# Replacing residues in a minibinder against an Aliiglaciecola HPt domain-containing protein

Target, an HPt domain-containing protein from Aliiglaciecola: MDKREQIIDLDFAMSQLSGNKSLLIKLLVKFNDQYKDLAKQLTEYTENSDFKSYKEVIHTVKGVTGNLGLNALHFAAKDLETAVINQSSLSMEEDHFIAQLNATLIKINFLASEDNAQPTASNAAENESQKQLIAMLENNEFITASKLESLIHDCNITDLQKQELSVAINDLDYAEALNIINKHA

Starting minibinder, 69 residues: DDVDDFEFFIRFVEEFLEEFKKSGNDEAYKELNREFKNVLRRLKKKYRRRRRRRRRDDDDEEEEEEERR

This is the structural model for those sequences.
Amino acid sequence: MDKREQIIDLDFAMSQLSGNKSLLIKLLVKFNDQYKDLAKQLTEYTENSDFKSYKEVIHTVKGVTGNLGLNALHFAAKDLETAVINQSSLSMEEDHFIAQLNATLIKINFLASEDNAQPTASNAAENESQKQLIAMLENNEFITASKLESLIHDCNITDLQKQELSVAINDLDYAEALNIINKHA
Amino acid sequence: DDVDDFEFFIRFVEEFLEEFKKSGNDEAYKELNREFKNVLRRLKKKYRRRRRRRRRDDDDEEEEEEERR
């Protein structure tokens, strides 16, 4: 298989972390959070003619992706860095890099979602309660006070956020309730 | 260039640990930090051996491995 087409090599990534899948998922989520707006950042660097910072962030992504097994993005970063170094037109390499970045972010979100669906027993209970609450809010189902208390108790959110969520649901502001829940997913 | 890539990856992991420490769960942080330090030690050892083999891609290296035992 051509590594340039492989979004992630999970066997390699797991071997790098000595089989610690939980650590791998956490690092992948950090990657997503750190680089979700990278395309905007590259545009800003280009508009300011700051190709030193442009090259620096691409070089960093190349190093990180190579060690996380994010092979498609790693090779796209390598090609883009070469274009910057050679002072070549960047448009083709940049478009490809952004496409691989988006595909990688989507794949990581999928992997993180599956990990939450198969957590420890306590995490499974929290995830199921949160799923049920989301479904009821989306379907405009009436939520009794006792059902609300039961579902919120098992949600993986802070006590302040539980209070805010309870107020929103009691006021029948299900859009705000969904907003509160989705900020933490 | 593999040296460069690894150093940026290590900084990335160290940043993650610092962010997790600020989340406030001390017991989870202590366990995660221990796991990370174990992983990091193994990676640094593996990486130094790979770097030495590439720089000594002639016939001199076996004597050093024997003496470490």

The binder's first helix laid F9, F12, V13 and F16 across a largely hydrophobic patch that included target L27, F31, V64 and L68. Around it, acidic binder residues paired with target K30 and K62. The second helix ran beside target residues from Q16 to L23.

All structures and outcomes were computed rather than measured, so every effect on binding should be read as a prediction. Each variant was built on the baseline, the best design up to that point.

## D5->T + F9->Q

With D5->T + F9->Q, the binder was predicted to bind far less readily. Binder D5 had formed a salt bridge with target K62 and a backbone hydrogen bond to N67, while binder F9 rested on target N67 and L68. The variant could not be placed reliably on the target, perhaps because it lacked the charge, the ring or both.

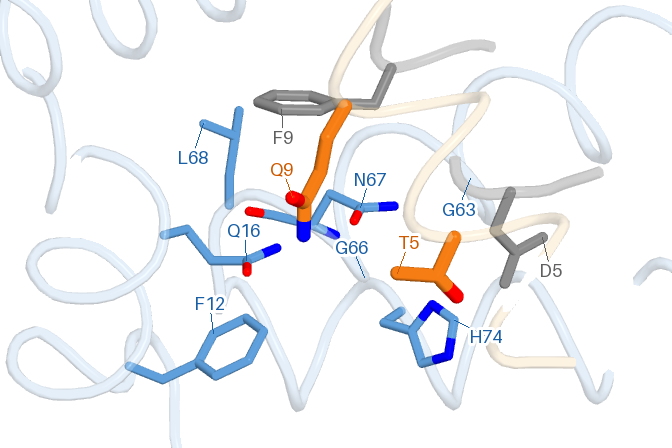
F9->Q and D5->T overlaid on the baseline pose near target G63, N67 and L68, with old side chains gray, new ones orange and target residues blue. These views use one predicted model apiece and draw its polar contacts as dashes; only those that persist from model to model count as bonds in the text.

## D5->S + F9->H + F16->E

The affinity of D5->S + F9->H + F16->E was estimated to be far below the baseline's. Besides changing positions 5 and 9, it removed the F16 ring from target K26, L27 and K30. Glutamate might suit the lysines but would cover the leucine poorly, though no dependable model emerged to check this.

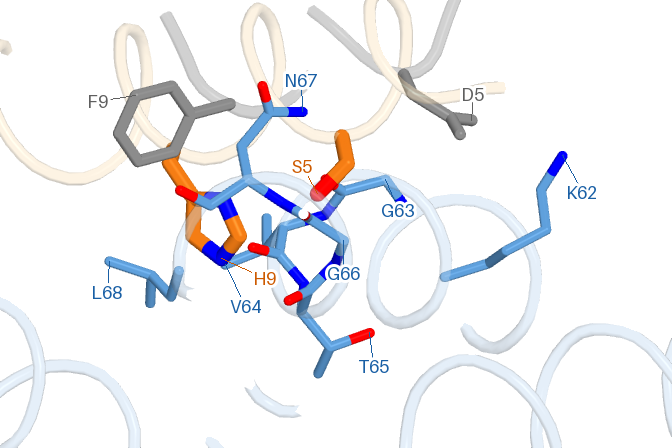
F9->H and D5->S overlaid on the baseline pose near target K62, N67 and L68.

## D5->Q + V13->Y + V39->N

What D5->Q + V13->Y + V39->N did was sharply reduce predicted binding. Binder V13 and V39 had touched target L27 and L17, respectively. The new arrangement was uncertain, but crowding by tyrosine, a polar asparagine beside leucine and the lost D5 charge were all plausible costs.

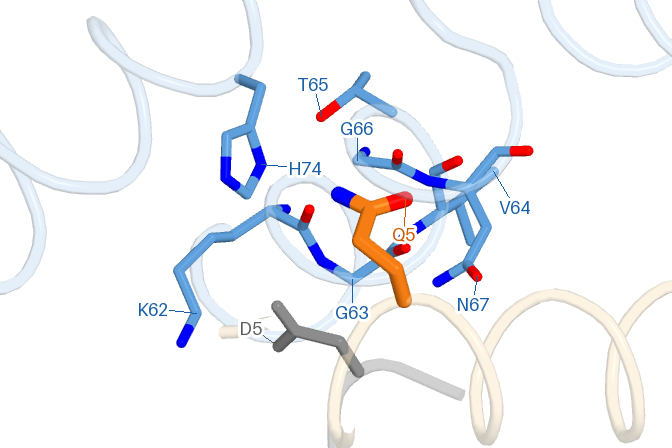
D5->Q overlaid on the baseline pose near target K62, G63 and N67.

## F9->S + V39->Y

F9->S + V39->Y was computed to be strongly unfavorable and yielded no trustworthy complex. Serine offers little to replace a ring against target L68, while tyrosine may have been too bulky beside target L17.

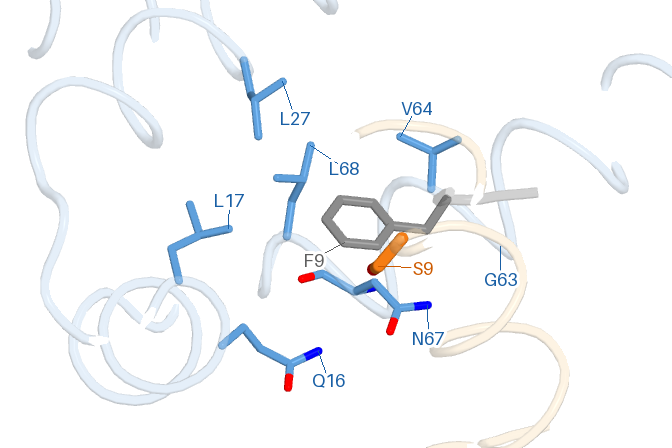
F9->S overlaid on the baseline pose near target L17, N67 and L68.

## D1->Q + F9->Q

There was reason to expect much weaker binding from D1->Q + F9->Q. Binder D1, at the chain's tip, had paired with target K62, and the variant's contacts could not be resolved. Every small or polar replacement of F9 had now accompanied a large loss, suggesting a need for hydrophobic bulk there, although none was tested alone.

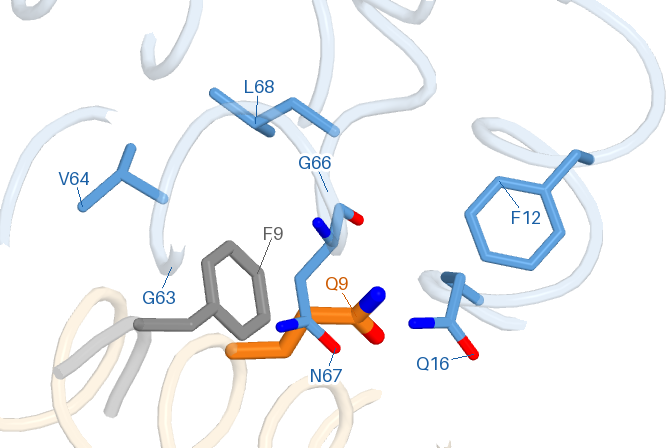
F9->Q overlaid on the baseline pose near target V64, N67 and L68.

## F8->A + E15->Y + V39->F

Should the binder carry F8->A + E15->Y + V39->F, the prediction was that affinity would fall steeply. A8 only grazed target H59 and T60, where the ring had rested, and Y15 gave up the salt bridge to target K30. F39 reached target Q16 as well as L17, but binder D4 lost its hydrogen bond to target H59 and binder F12 slipped off target L27.

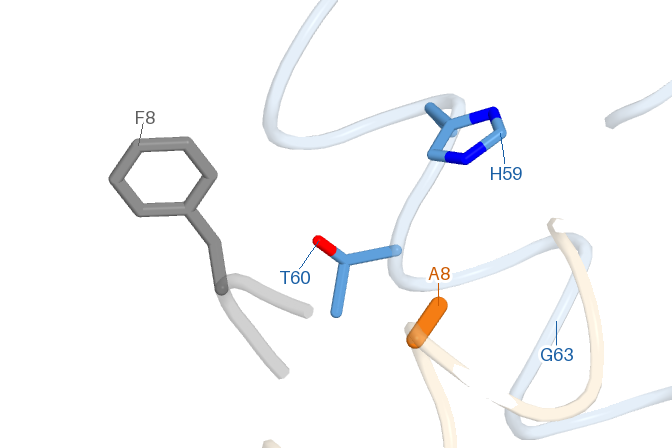
F8->A near target H59, T60 and G63, with the old binder overlaid on the new pose.

## D4->N + F12->M + E15->D

Given D4->N + F12->M + E15->D, the binder was expected to bind far less readily. Its F12 had sat centrally among target L27, K30, F31, Q34 and V64. No reliable placement was found, but flexible methionine may have filled that space poorly, and the shorter D15 may have fallen short of target K30.

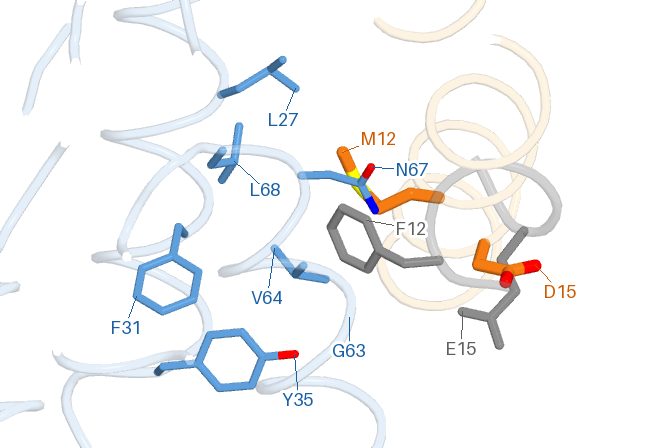
F12->M and E15->D with target L27, F31 and V64.

## F8->Y + F12->H + F16->Y

Estimated affinity for F8->Y + F12->H + F16->Y was much lower than the baseline's. All three positions kept a ring but became more polar, and the binding geometry was left in doubt. Aromatic character alone was apparently not enough for this face of the first helix.

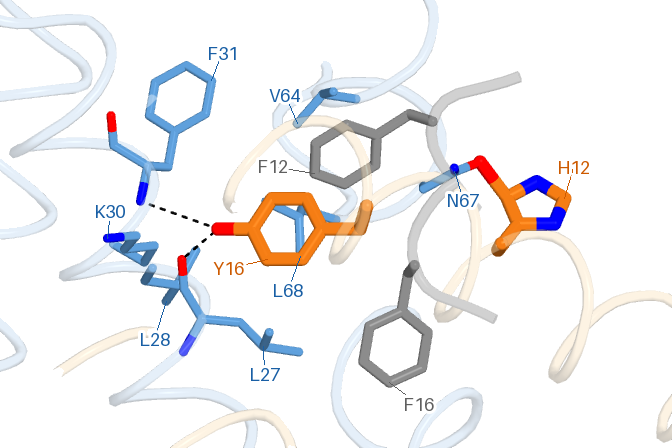
F16->Y and F12->H near target L27, K30, F31 and V64.

## F12->R + E15->Y + E19->D

The modeled effect of F12->R + E15->Y + E19->D was to cut binding severely, and no clear pose emerged. Arginine put a positive charge where binder F12 had met hydrophobic residues and target K30. The other replacements removed or shortened acids that had paired with that lysine, possibly compounding the mismatch.

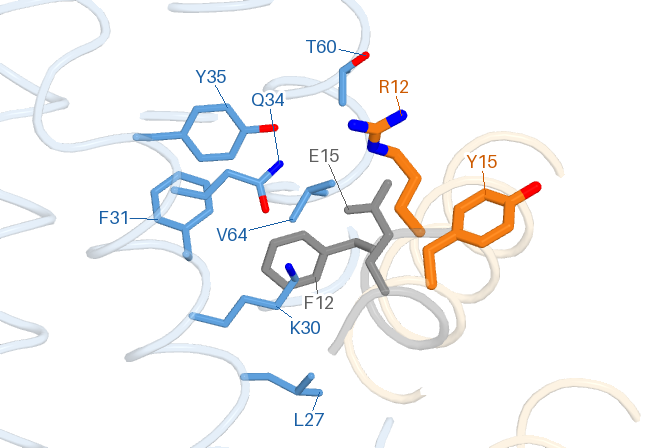
F12->R and E15->Y overlaid on the baseline pose near target L27, K30 and F31.

## D5->S + F16->Q

D5->S + F16->Q was predicted to be highly unfavorable. It removed both a charge facing target K62 and a ring covering target L27. With no credible model of the complex, their contributions could not be separated.

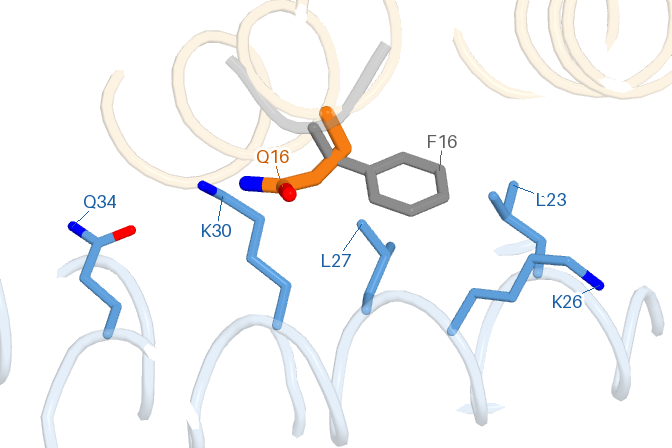
F16->Q overlaid on the baseline pose near target K26, L27 and K30.

## F6->M + A28->E + E35->Q

The calculations gave reason to expect stronger binding from F6->M + A28->E + E35->Q, which became the baseline. On the second helix, E28 formed a salt bridge with target K26, where alanine had made no lasting contact. Q35 kept the hydrogen bond to target N20 and added packing against L23.

Binder M6, like the ring before it, only brushed target N67, while binder F9 gained contact with target L27. Any of these changes could have contributed.

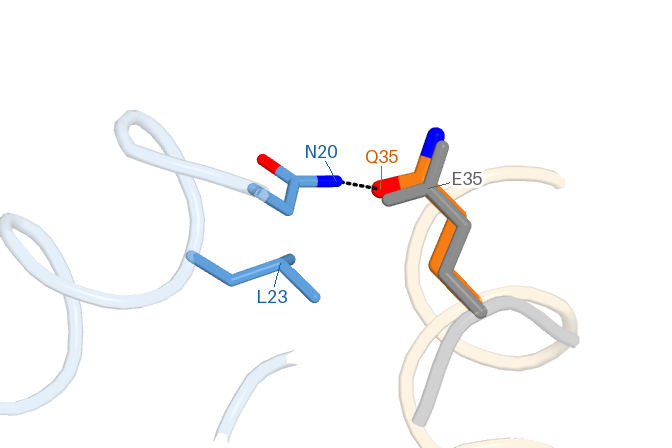
E35->Q beside target N20 and L23.

## F9->Y + R42->F

With F9->Y + R42->F in place, affinity was expected to drop far below the new baseline's. Y9 stayed on target N67 and L68 but lost L27. Binder R42 had hydrogen-bonded to the backbone of target Q16, whereas F42 found no stable partner. Either an unwelcome hydroxyl or the missing bond could explain the drop.

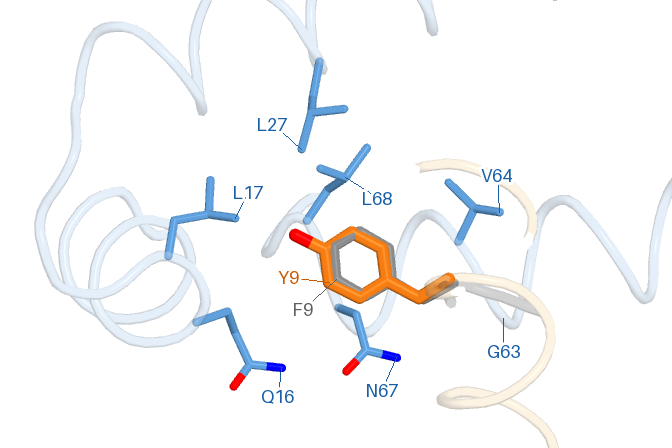
F9->Y near target L27, N67 and L68.

## F8->S + R69->D

Carrying F8->S + R69->D, the binder was predicted to bind about as before, and the baseline stood. S8 touched target G63 instead of H59 and T60, while position 69 stayed out of the interface. The F8 ring thus looked dispensable, hinting that the earlier loss with F8->A owed more to its companion replacements.

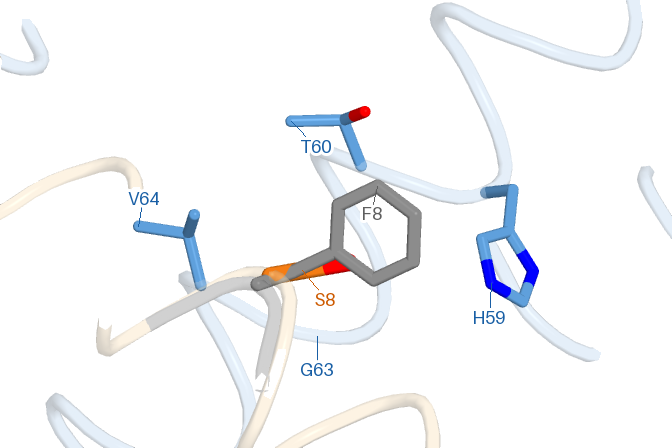
F8->S near target H59, T60 and G63.

## L43->Q + K46->L

The L43->Q + K46->L variant's affinity was estimated to be far lower than the baseline's. Both original residues had only skimmed target Q16, and neither replacement held a contact. Binder Q35 also lost its packing against target L23, but these small changes did not explain so large a decline.

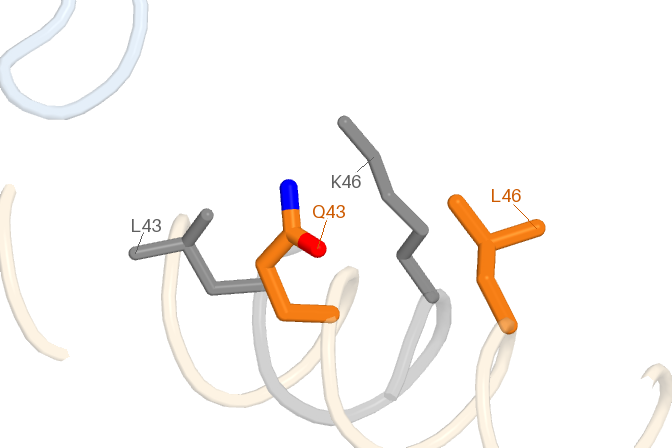
L43->Q and K46->L, with the old binder overlaid on the new pose and no target residue close enough to draw.

## F8->Y + E28->D + K46->E

F8->Y + E28->D + K46->E basically left predicted binding as it was and was not kept. Y8 preserved the packing against target H59 and T60, and E46 lost a faint contact with target Q16. The shorter D28 no longer reached target K26, suggesting that this salt bridge was not essential.

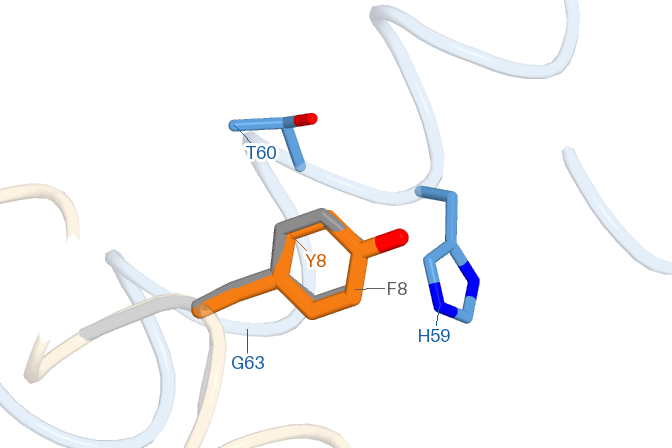
F8->Y beside target H59, T60 and G63.

## G24->N + L32->E

G24->N + L32->E was computed to be favorable and became the baseline. Binder L32 had leaned on target K26, whereas E32 formed a salt bridge with it and a hydrogen bond to target S22. An acid plausibly suited this polar edge better, though N24, in the binder's loop and without a steady contact, may have helped indirectly.

The packing shifted too. Binder F9 traded target L27 for L17 and V64, and binder F16 gained target L23, while binder Q35 and F36 lost their packing on target L23 and L27, respectively.

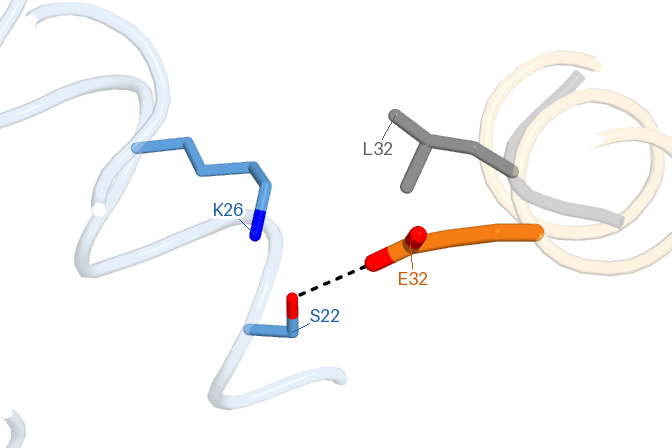
L32->E beside target S22 and K26, with the old binder overlaid on the new pose.

## K45->A + D60->P

K45->A + D60->P was expected to make binding neither stronger nor weaker, and the baseline stayed. Neither position engaged the target before or after, although binder R42 lost its hydrogen bond to target S18. Proline usually disrupts helices, but position 60 may have been too remote to matter.

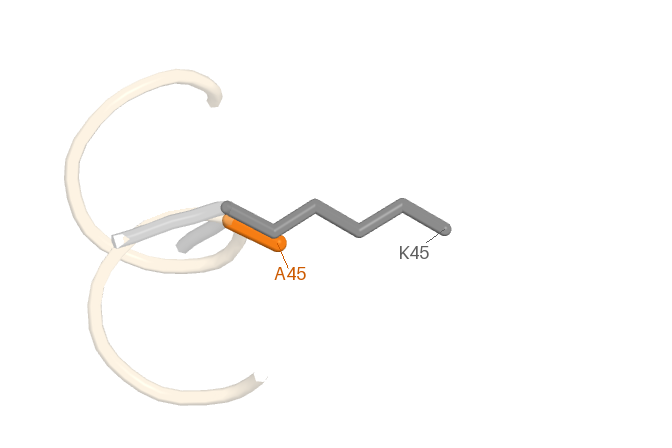
K45->A, with no target residue near enough to draw.

## F12->Y + F16->R + E32->L

For a binder carrying F12->Y + F16->R + E32->L, affinity was predicted to fall. Y12 added hydrogen bonds to the backbone of target L27 and F31, and R16 bonded to target Q34 but left L23 and K26. L32 gave up the polar links to target S22 and K26.

Despite some gains elsewhere, binder F9 lost target L17, binder V13 lost target L27, and binder E15 lost its salt bridge to target K30. The new hydrogen bonds apparently did not repay the lost packing and charge pairing.

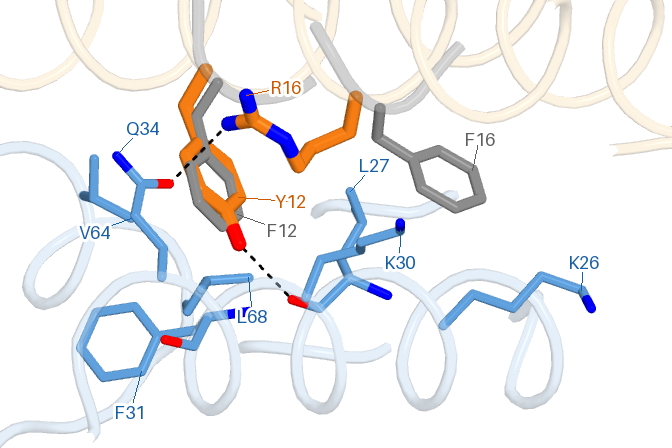
F12->Y and F16->R near target L27, K30, F31 and Q34.

## The resulting design

The best design combined F6->M + A28->E + E35->Q with G24->N + L32->E. It was predicted to bind far better than the start, with a confidently modeled interface.

Final sequence: DDVDDMEFFIRFVEEFLEEFKKSNNDEEYKEENRQFKNVLRRLKKKYRRRRRRRRRDDDDEEEEEEERR

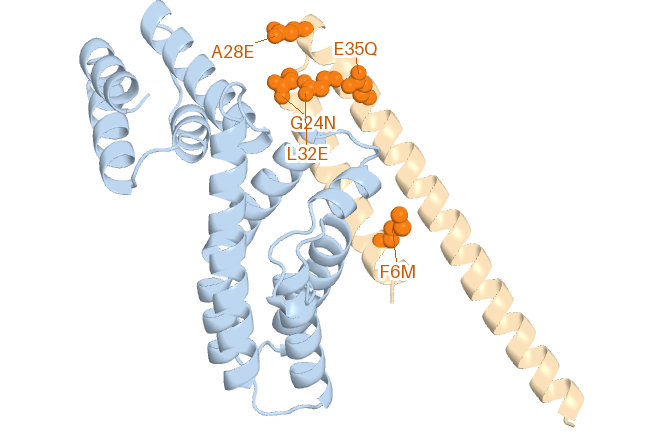
The whole final complex, with the target pale blue, the binder pale orange and side chains that differ from the start as orange spheres.

## What this target wants from a binder

The predictions favored a hydrophobic first helix, with phenylalanine at binder positions 9, 12 and 16 and valine at 13, covering target L17, L23, L27, F31, V64 and L68. Binder F36 and V39 extended that surface from the second helix.

Around the core, they favored acids that reached the target's lysines: binder D5 for K62, binder E15 and E19 for K30, and binder E32 for K26. Binder D4, R42 and K46 supplied hydrogen bonds to target H59, S18 and Q16, respectively. Binder position 8 tolerated serine or tyrosine, and the replacements at 45, 60 and 69 made little apparent difference.

Because replacements came in groups, these preferences are inferences. The predictions argued against making the core rings smaller, polar or charged, neutralizing D5, swapping V39 for a bulky or polar residue, or assuming that lightly engaged positions such as 43 can be changed freely.